# Nanobody designs against elongation factor 1-beta

The target is elongation factor 1-beta from a Candidatus Bathyarchaeota archaeon.

Target sequence: MRILGGICMGRVMATIRVFPSTTEEDLNLLVESIDAKLPSEARLYTYRREPIAFGIEALILEVIVPEETMGEVLDRVEEAIRSVEGVSEVEVILTRRV

Starting nanobody, numbered sequentially along the chain: QVQLVESGGGSVQAGGSLRLSCAASGSISSFNVMGWFRQAPGKEREGVAALGTILGDTYYANSVKGRFTVSLDNAKNTVYLQMNSLKPEDTALYYCAANKRAVSIDYWTSNYEYWGQGTQVTVSA

Co-folded model of the target and the binder:
Amino acid sequence: MRILGGICMGRVMATIRVFPSTTEEDLNLLVESIDAKLPSEARLYTYRREPIAFGIEALILEVIVPEETMGEVLDRVEEAIRSVEGVSEVEVILTRRV
Amino acid sequence: QVQLVESGGGSVQAGGSLRLSCAASGSISSFNVMGWFRQAPGKEREGVAALGTILGDTYYANSVKGRFTVSLDNAKNTVYLQMNSLKPEDTALYYCAANKRAVSIDYWTSNYEYWGQGTQVTVSA
Repeated sequence: MRILGGICMGRVMATIRVFPSTTEEDLNLLVESIDAKLPSEARLYTYRREPIAFGIEALILEVIVPEETMGEVLDRVEEAIRSVEGVSEVEVILTRRV
Repeated sequence: QVQLVESGGGSVQAGGSLRLSCAASGSISSFNVMGWFRQAPGKEREGVAALGTILGDTYYANSVKGRFTVSLDNAKNTVYLQMNSLKPEDTALYYCAANKRAVSIDYWTSNYEYWGQGTQVTVSA
């Protein structure tokens, strides 16, 4: 946690599930497209794949955002991800201070 | 300009241990992830272990879980790979790698931005 002028300037890690509208072989391109569209306040930290059913995988993204503006920034993150061709659904699973 | 230099490789009998080091000449704080990869003769390069530099979180390939430990010394700008209970199957050229952008932690990609030249590990039966 970083402190500036008596104000606690924290960071939040948001775990975001992204359901692709296509098969799993597009996931690397999808991540590149998502990363390119994220607002400047957000940082894609790591990602992984989550099997859901036969032949279907979701992306699990770990995205860092400022705590103070978390609500506004996460809304813009979700909008950005949904704007990417090949994304079907987006859901924020959890958030945690980091 | 970032350079990664691996050291600590060598020959050891099965069941033995080695510790690899990866010294970075540039600032480690600029990377998201540092990792270790290996390539055995006739095989594709594969991911071994990775460390997220922001949180210190660690990730391992299934074949090395419980035997290998990756760690970071910020003061020395160095990432380590402690390899215990070594098996002949661990014989490979080991590479240190680093990336400023996000990487997959479960599908080990080989498209990291920066790579060392490698250090040989040989495990005899």

All structures and changes in binding described here are computed, not measured.

## CDR2 and CDR3 around target Tyr45 and Tyr47

Binding after L55D, N99T, V103I and S104D is predicted to be much stronger. In CDR2, Asp55 gives up leucine's packing on target Met13 and Val98 for a salt bridge to target Arg96. In CDR3, Asp104 pairs with target Arg49, Ile103 adds backbone hydrogen bonding to target Tyr45, and Thr99 makes no lasting contact. Acids plausibly suit these arginines, though no single swap can take the credit. This design becomes the parent sequence, which is replaced only when a design improves on it.

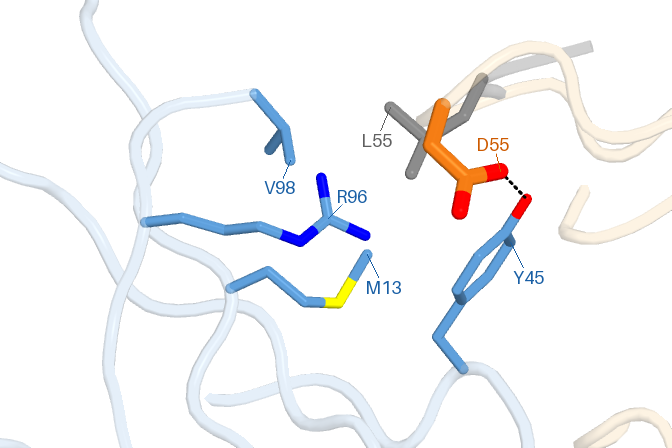
L55D beside target Met13, Tyr45, Arg96 and Val98, with the old side chain gray, the new one orange and target residues blue. These views use one predicted model apiece and draw its polar contacts as dashes; the description keeps to bonds found in a majority of the models.

Together, I54L, D104S and I105L are expected to weaken the complex greatly. Leu54 reaches only Tyr45 and Ile64 on the target, where isoleucine also covered Arg11, Arg43 and Val98. Ser104 cannot form the salt bridge to target Arg49, and Leu105 loses the backbone pairing with target Tyr47. Any of these losses could contribute.

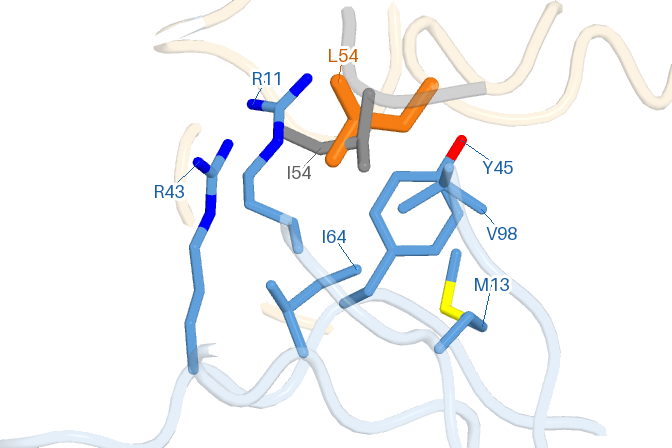
I54L among target Arg11, Met13, Arg43, Tyr45, Ile64 and Val98.

## CDR1 and CDR2 near target Arg43 and Arg96

Relative to the parent sequence, S30K, D55G and G56P leave the modelled interaction about as strong. Binder positions 30 and 56 have little contact before or after. Gly55 loses the salt bridge to target Arg96 but hydrogen-bonds to target Tyr45 through its backbone, so that bridge seems dispensable.

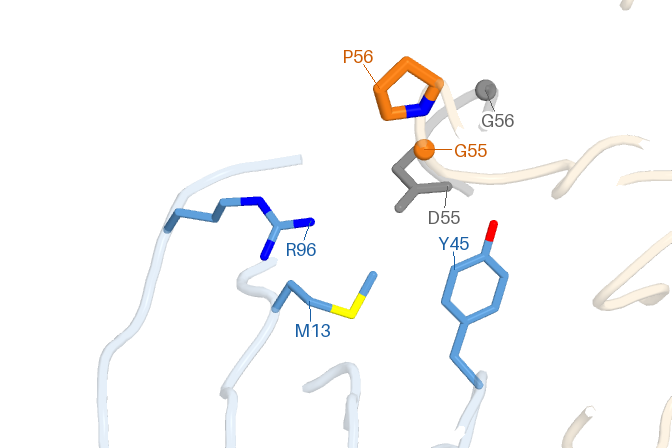
D55G and G56P near target Met13, Tyr45 and Arg96.

Within the binder, F31Y, N32D, I54V and D55K hardly alter predicted affinity. Tyr31 loses a backbone hydrogen bond to target Arg43, while Asp32 gains a salt bridge to it. Val54 still packs on target Tyr45, Ile64 and Val98. Lys55 pairs with target Glu62 but sits near the like charge of target Arg96. Gains and losses may cancel.

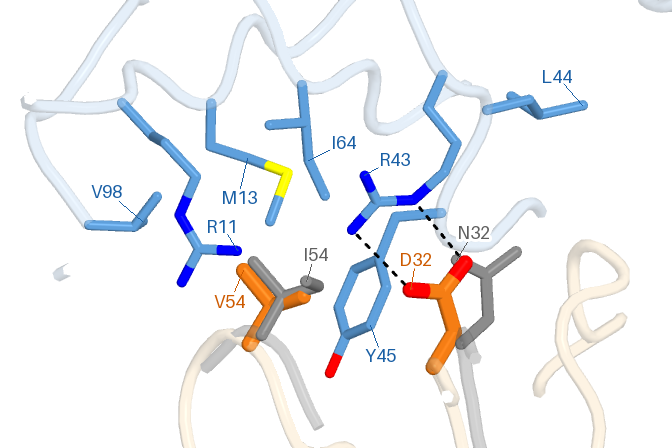
I54V and N32D with target Arg11, Met13, Arg43, Leu44, Tyr45, Ile64 and Val98.

Predicted affinity following I54V, D55F and D104L falls sharply. Val54 packs as in the previous design, and Phe55 lies against target Tyr45, Arg96 and Val98. Leu104 contacts target Tyr47 and Arg48 but has no charge to offer Arg49. Since changes at binder positions 54 and 55 were just tolerated, the missing Asp104 is the likeliest cause.

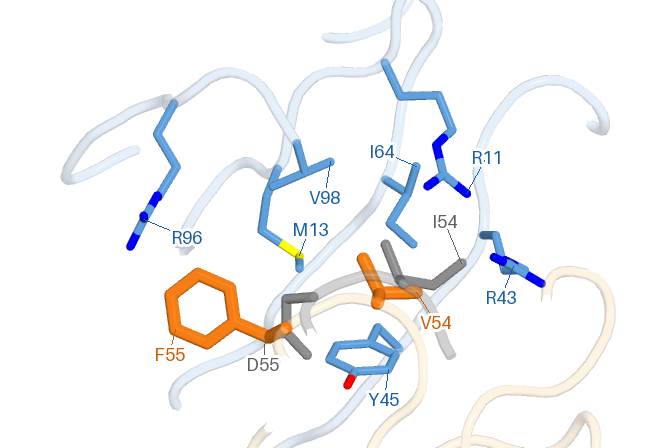
I54V and D55F with target Arg11, Met13, Arg43, Tyr45, Ile64, Arg96 and Val98.

The variant with S30D, F31S, D55N and D106S is predicted to engage the target far more weakly. Asp30 only grazes target Arg43, and the backbone bonds to it from binder residues 29 and 31 disappear. Asn55 packs on target Met13 and Tyr45 without a salt bridge, and Ser106 gives up the bridge to target Arg49. Both CDR1 and CDR3 loosen, so the cause may be shared.

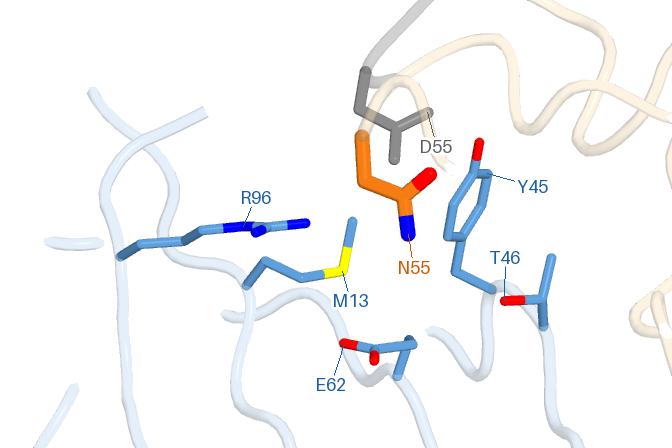
D55N with target Met13, Tyr45, Thr46, Glu62 and Arg96.

## CDR3 along the target strand from Tyr45 to Arg49

Computed binding after D55N, R101S, I103L and D106L is weaker. Asn55 still hydrogen-bonds to target Tyr45, and Leu103 reproduces isoleucine's contacts. However, three salt bridges go: Asp55 to target Arg96, Arg101 to target Glu32 and Asp106 to target Arg49. The two in CDR3 probably matter more, given how tolerant position 55 has been.

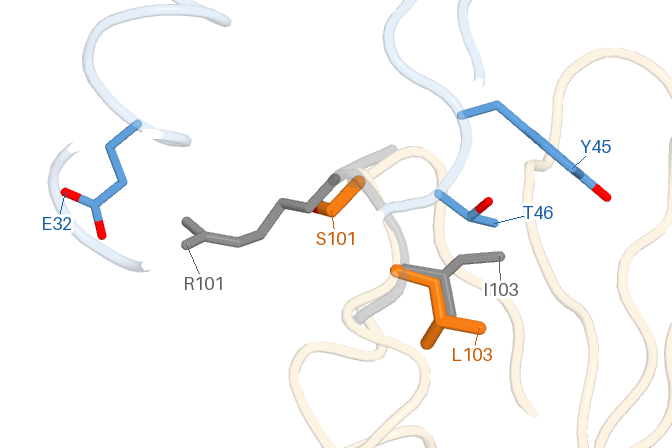
I103L and R101S with target Glu32, Tyr45 and Thr46.

On its own, I103V is expected to strengthen the complex. Valine keeps the backbone hydrogen bonds to target Tyr45 and Tyr47 and loses the packing on Thr46. Both side chains are beta-branched and suit strand pairing, and the contacts do not explain the gain. Val103 joins the parent sequence.

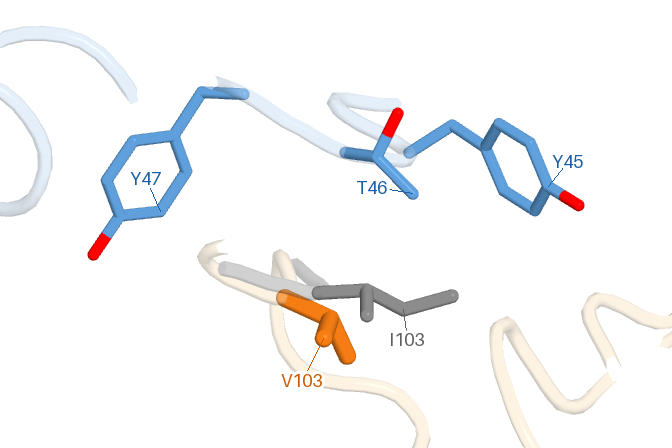
I103V against target Tyr45, Thr46 and Tyr47.

Compared with this new parent, D55L makes the predicted interaction neither stronger nor weaker. Leucine adds packing on target Met13 and Arg96, while binder Asp57 supplies a hydrogen bond to target Tyr45 in place of the one from Asp55's side chain. The two arrangements appear interchangeable, and Asp55 stays.

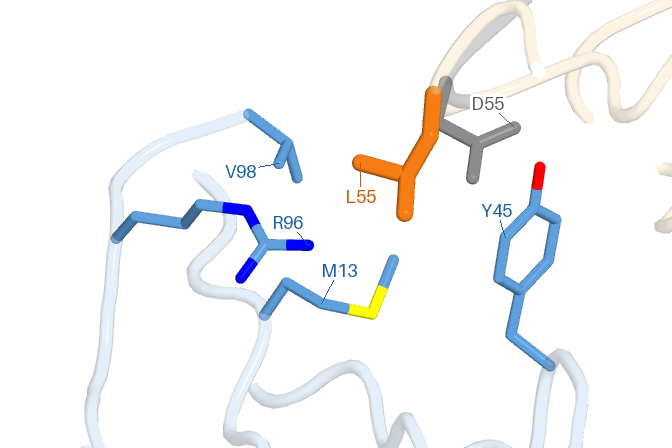
D55L with target Met13, Tyr45, Arg96 and Val98.

The single swap D104S greatly decreases predicted affinity. Serine still rests on target Tyr47, but the salt bridge to Arg49 is gone. Binder Ala102 also leaves Tyr47, and Val103 loses its backbone pairing with target Tyr45. This isolates Asp104 and suggests that its charge helps hold the neighboring stretch of CDR3 against the strand.

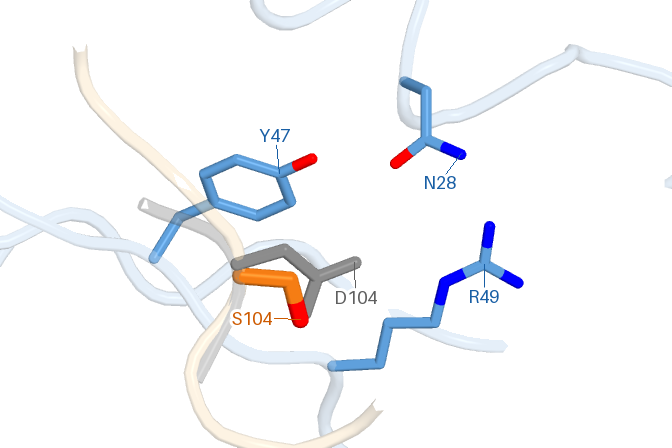
D104S with target Asn28, Tyr47 and Arg49.

Modelled affinity following D106F decreases. Phenylalanine packs on target Arg48, but that apparently does not repay the lost salt bridge to Arg49. The arginine seems best served by two binder acids, with Asp106 the less critical.

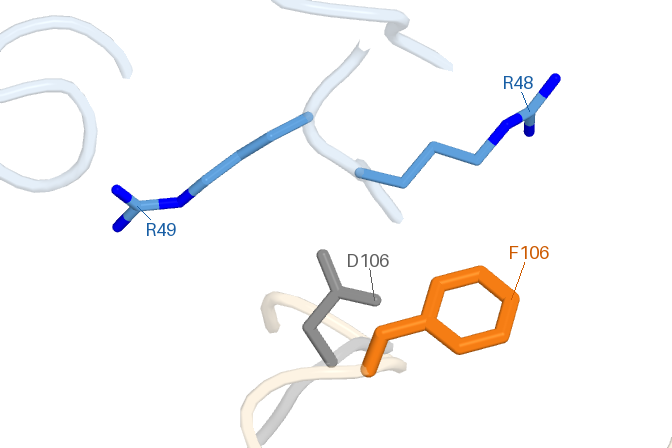
D106F beside target Arg48 and Arg49.

With D55L, D104S and I105L, engagement with the target is predicted to fade. Leu55 again packs on target Met13, Ser104 forfeits the bridge to target Arg49, and Leu105 loses its packing on target Arg48. The drop is smaller than for D104S alone, perhaps because serine here finds a hydrogen bond to the backbone of target Tyr47.

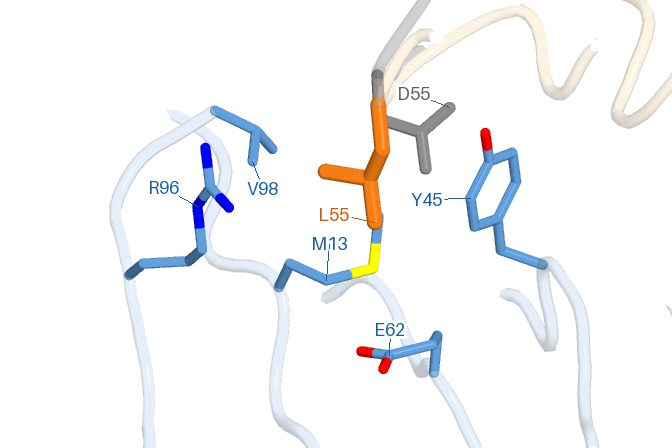
D55L with target Met13, Tyr45, Glu62, Arg96 and Val98.

Binding after D55L, V103P, D104S and I105P is predicted to be far weaker. Leu55 keeps its backbone bond to target Tyr45, but proline has no amide hydrogen to donate, and both 103 and 105 lose their backbone pairing with the target strand. Neither Ser104 nor Asp106 forms a bridge to target Arg49. Because D104S is so costly alone, the prolines' share is uncertain.

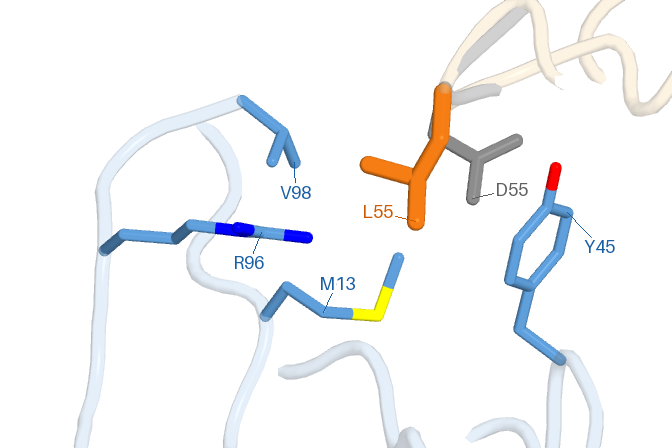
D55L near target Met13, Tyr45, Arg96 and Val98.

## The three loops and the edges of the contact

The combination of V33A, D55L and V103I is expected to strengthen the complex. Leu55 covers target Met13, Tyr45 and Val98, Ile103 packs on target Tyr45 and Thr46, and binder Asp104 gains a hydrogen bond to target Tyr47. Position 33 in CDR1 has no stable target contact with either residue. Earlier, D55L alone was neutral and valine beat isoleucine at 103, so an indirect effect of Ala33 or cooperation among the swaps is plausible. All three enter the parent sequence.

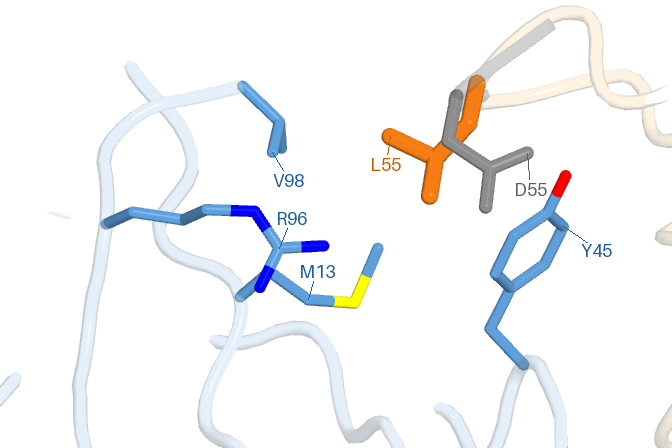
D55L against target Met13, Tyr45, Arg96 and Val98.

Relative to that parent, G56E leaves the modelled interaction essentially unchanged. Like glycine, glutamate only brushes target Tyr45 and forms no salt bridge. An extra acid seems to bring little without a partner in reach.

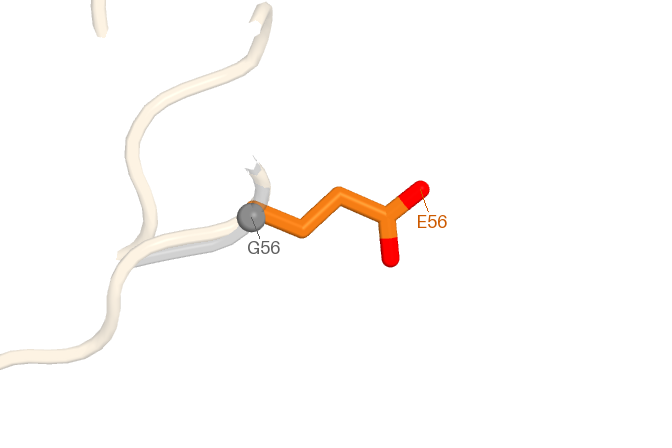
G56E, with no target residue close enough to be drawn.

In CDR1, S29A does not appreciably alter predicted affinity. This residue hydrogen-bonds to target Arg43 through its backbone, which alanine does equally well, so the serine hydroxyl appears unnecessary.

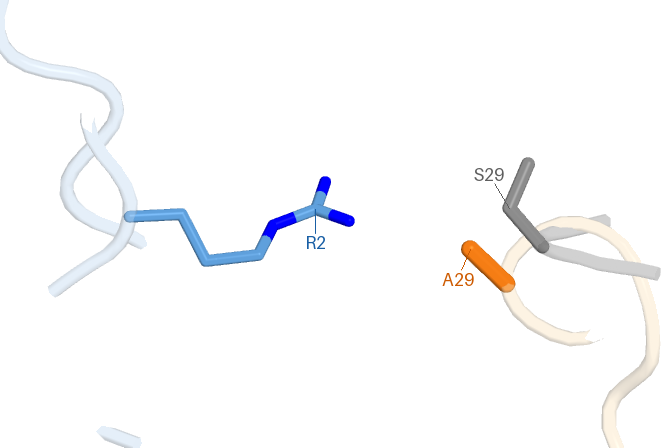
S29A with target Arg2.

Predicted affinity following S29N, G52S, L55R and D104S drops steeply. Asn29 keeps the backbone bond to target Arg43, and Ser52 adds a hydrogen bond to target Tyr45. Arg55 pairs with target Glu62 but also approaches the positive Arg96. Ser104 loses the bridge to target Arg49 and the hydrogen bond to Tyr47, which probably explains much of the fall.

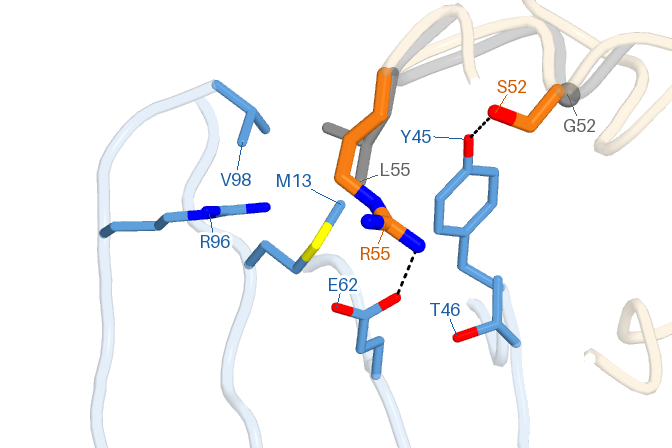
L55R and G52S with target Met13, Tyr45, Thr46, Glu62, Arg96 and Val98.

The variant with I105Y, D106E and N111V is predicted to engage the target less strongly. Tyr105 keeps its backbone pairing with target Tyr47, and Glu106 still forms a salt bridge to target Arg49, but both lose packing on Arg48, and Glu106 misses the Arg49 backbone. Val111 cannot make asparagine's hydrogen bond to target Tyr47, and binder Arg101 parts from target Glu32. Keeping the charge at 106 appears insufficient amid these losses.

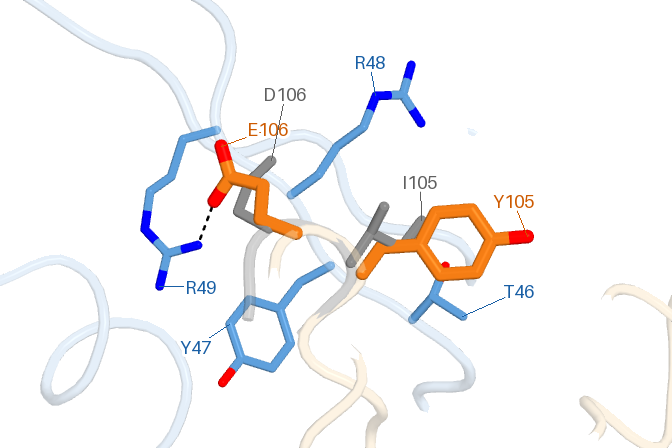
I105Y and D106E along target Thr46, Tyr47, Arg48 and Arg49.

## The interface as a whole

The best design is the parent sequence established by V33A, D55L and V103I. It differs from the start by V33A, N99T, V103I and S104D, and is predicted to bind far more strongly, with a confidently modelled interface.

Final sequence: QVQLVESGGGSVQAGGSLRLSCAASGSISSFNAMGWFRQAPGKEREGVAALGTILGDTYYANSVKGRFTVSLDNAKNTVYLQMNSLKPEDTALYYCAATKRAIDIDYWTSNYEYWGQGTQVTVSA

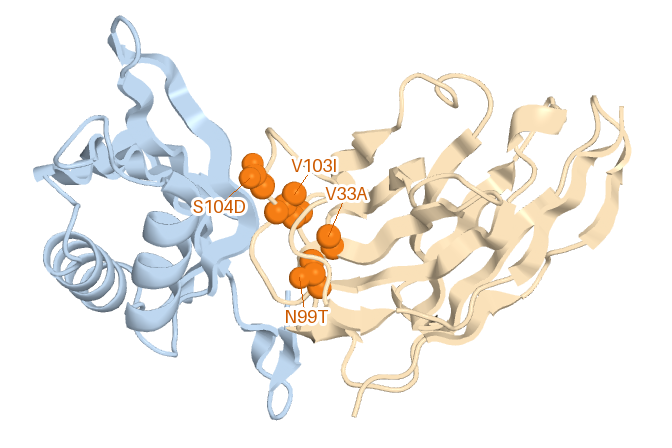
The final complex, with the target pale blue, the binder pale orange and the side chains that differ from the start as orange spheres.

The predictions favor a CDR3 that pairs backbone to backbone with target Tyr45 and Tyr47. Beta-branched residues suit this, with valine or isoleucine at binder position 103 and isoleucine at 105. The clearest preference is for Asp104, supported by Asp106, both facing target Arg49. The best design also keeps Arg101 against target Glu32 and Asn111 against target Tyr47, though neither was tested alone.

In CDR2, the models support a hydrophobic residue such as Ile54 against target Tyr45 and Ile64. Position 55 accepts leucine or aspartate, and position 56 is permissive. CDR1 holds target Arg43 through Asn32 and through backbone bonds that need no serine at 29.

Above all, the predictions argue against removing either acid facing target Arg49, even in exchange for hydrophobic packing. Prolines in the paired stretch of CDR3 also look best avoided.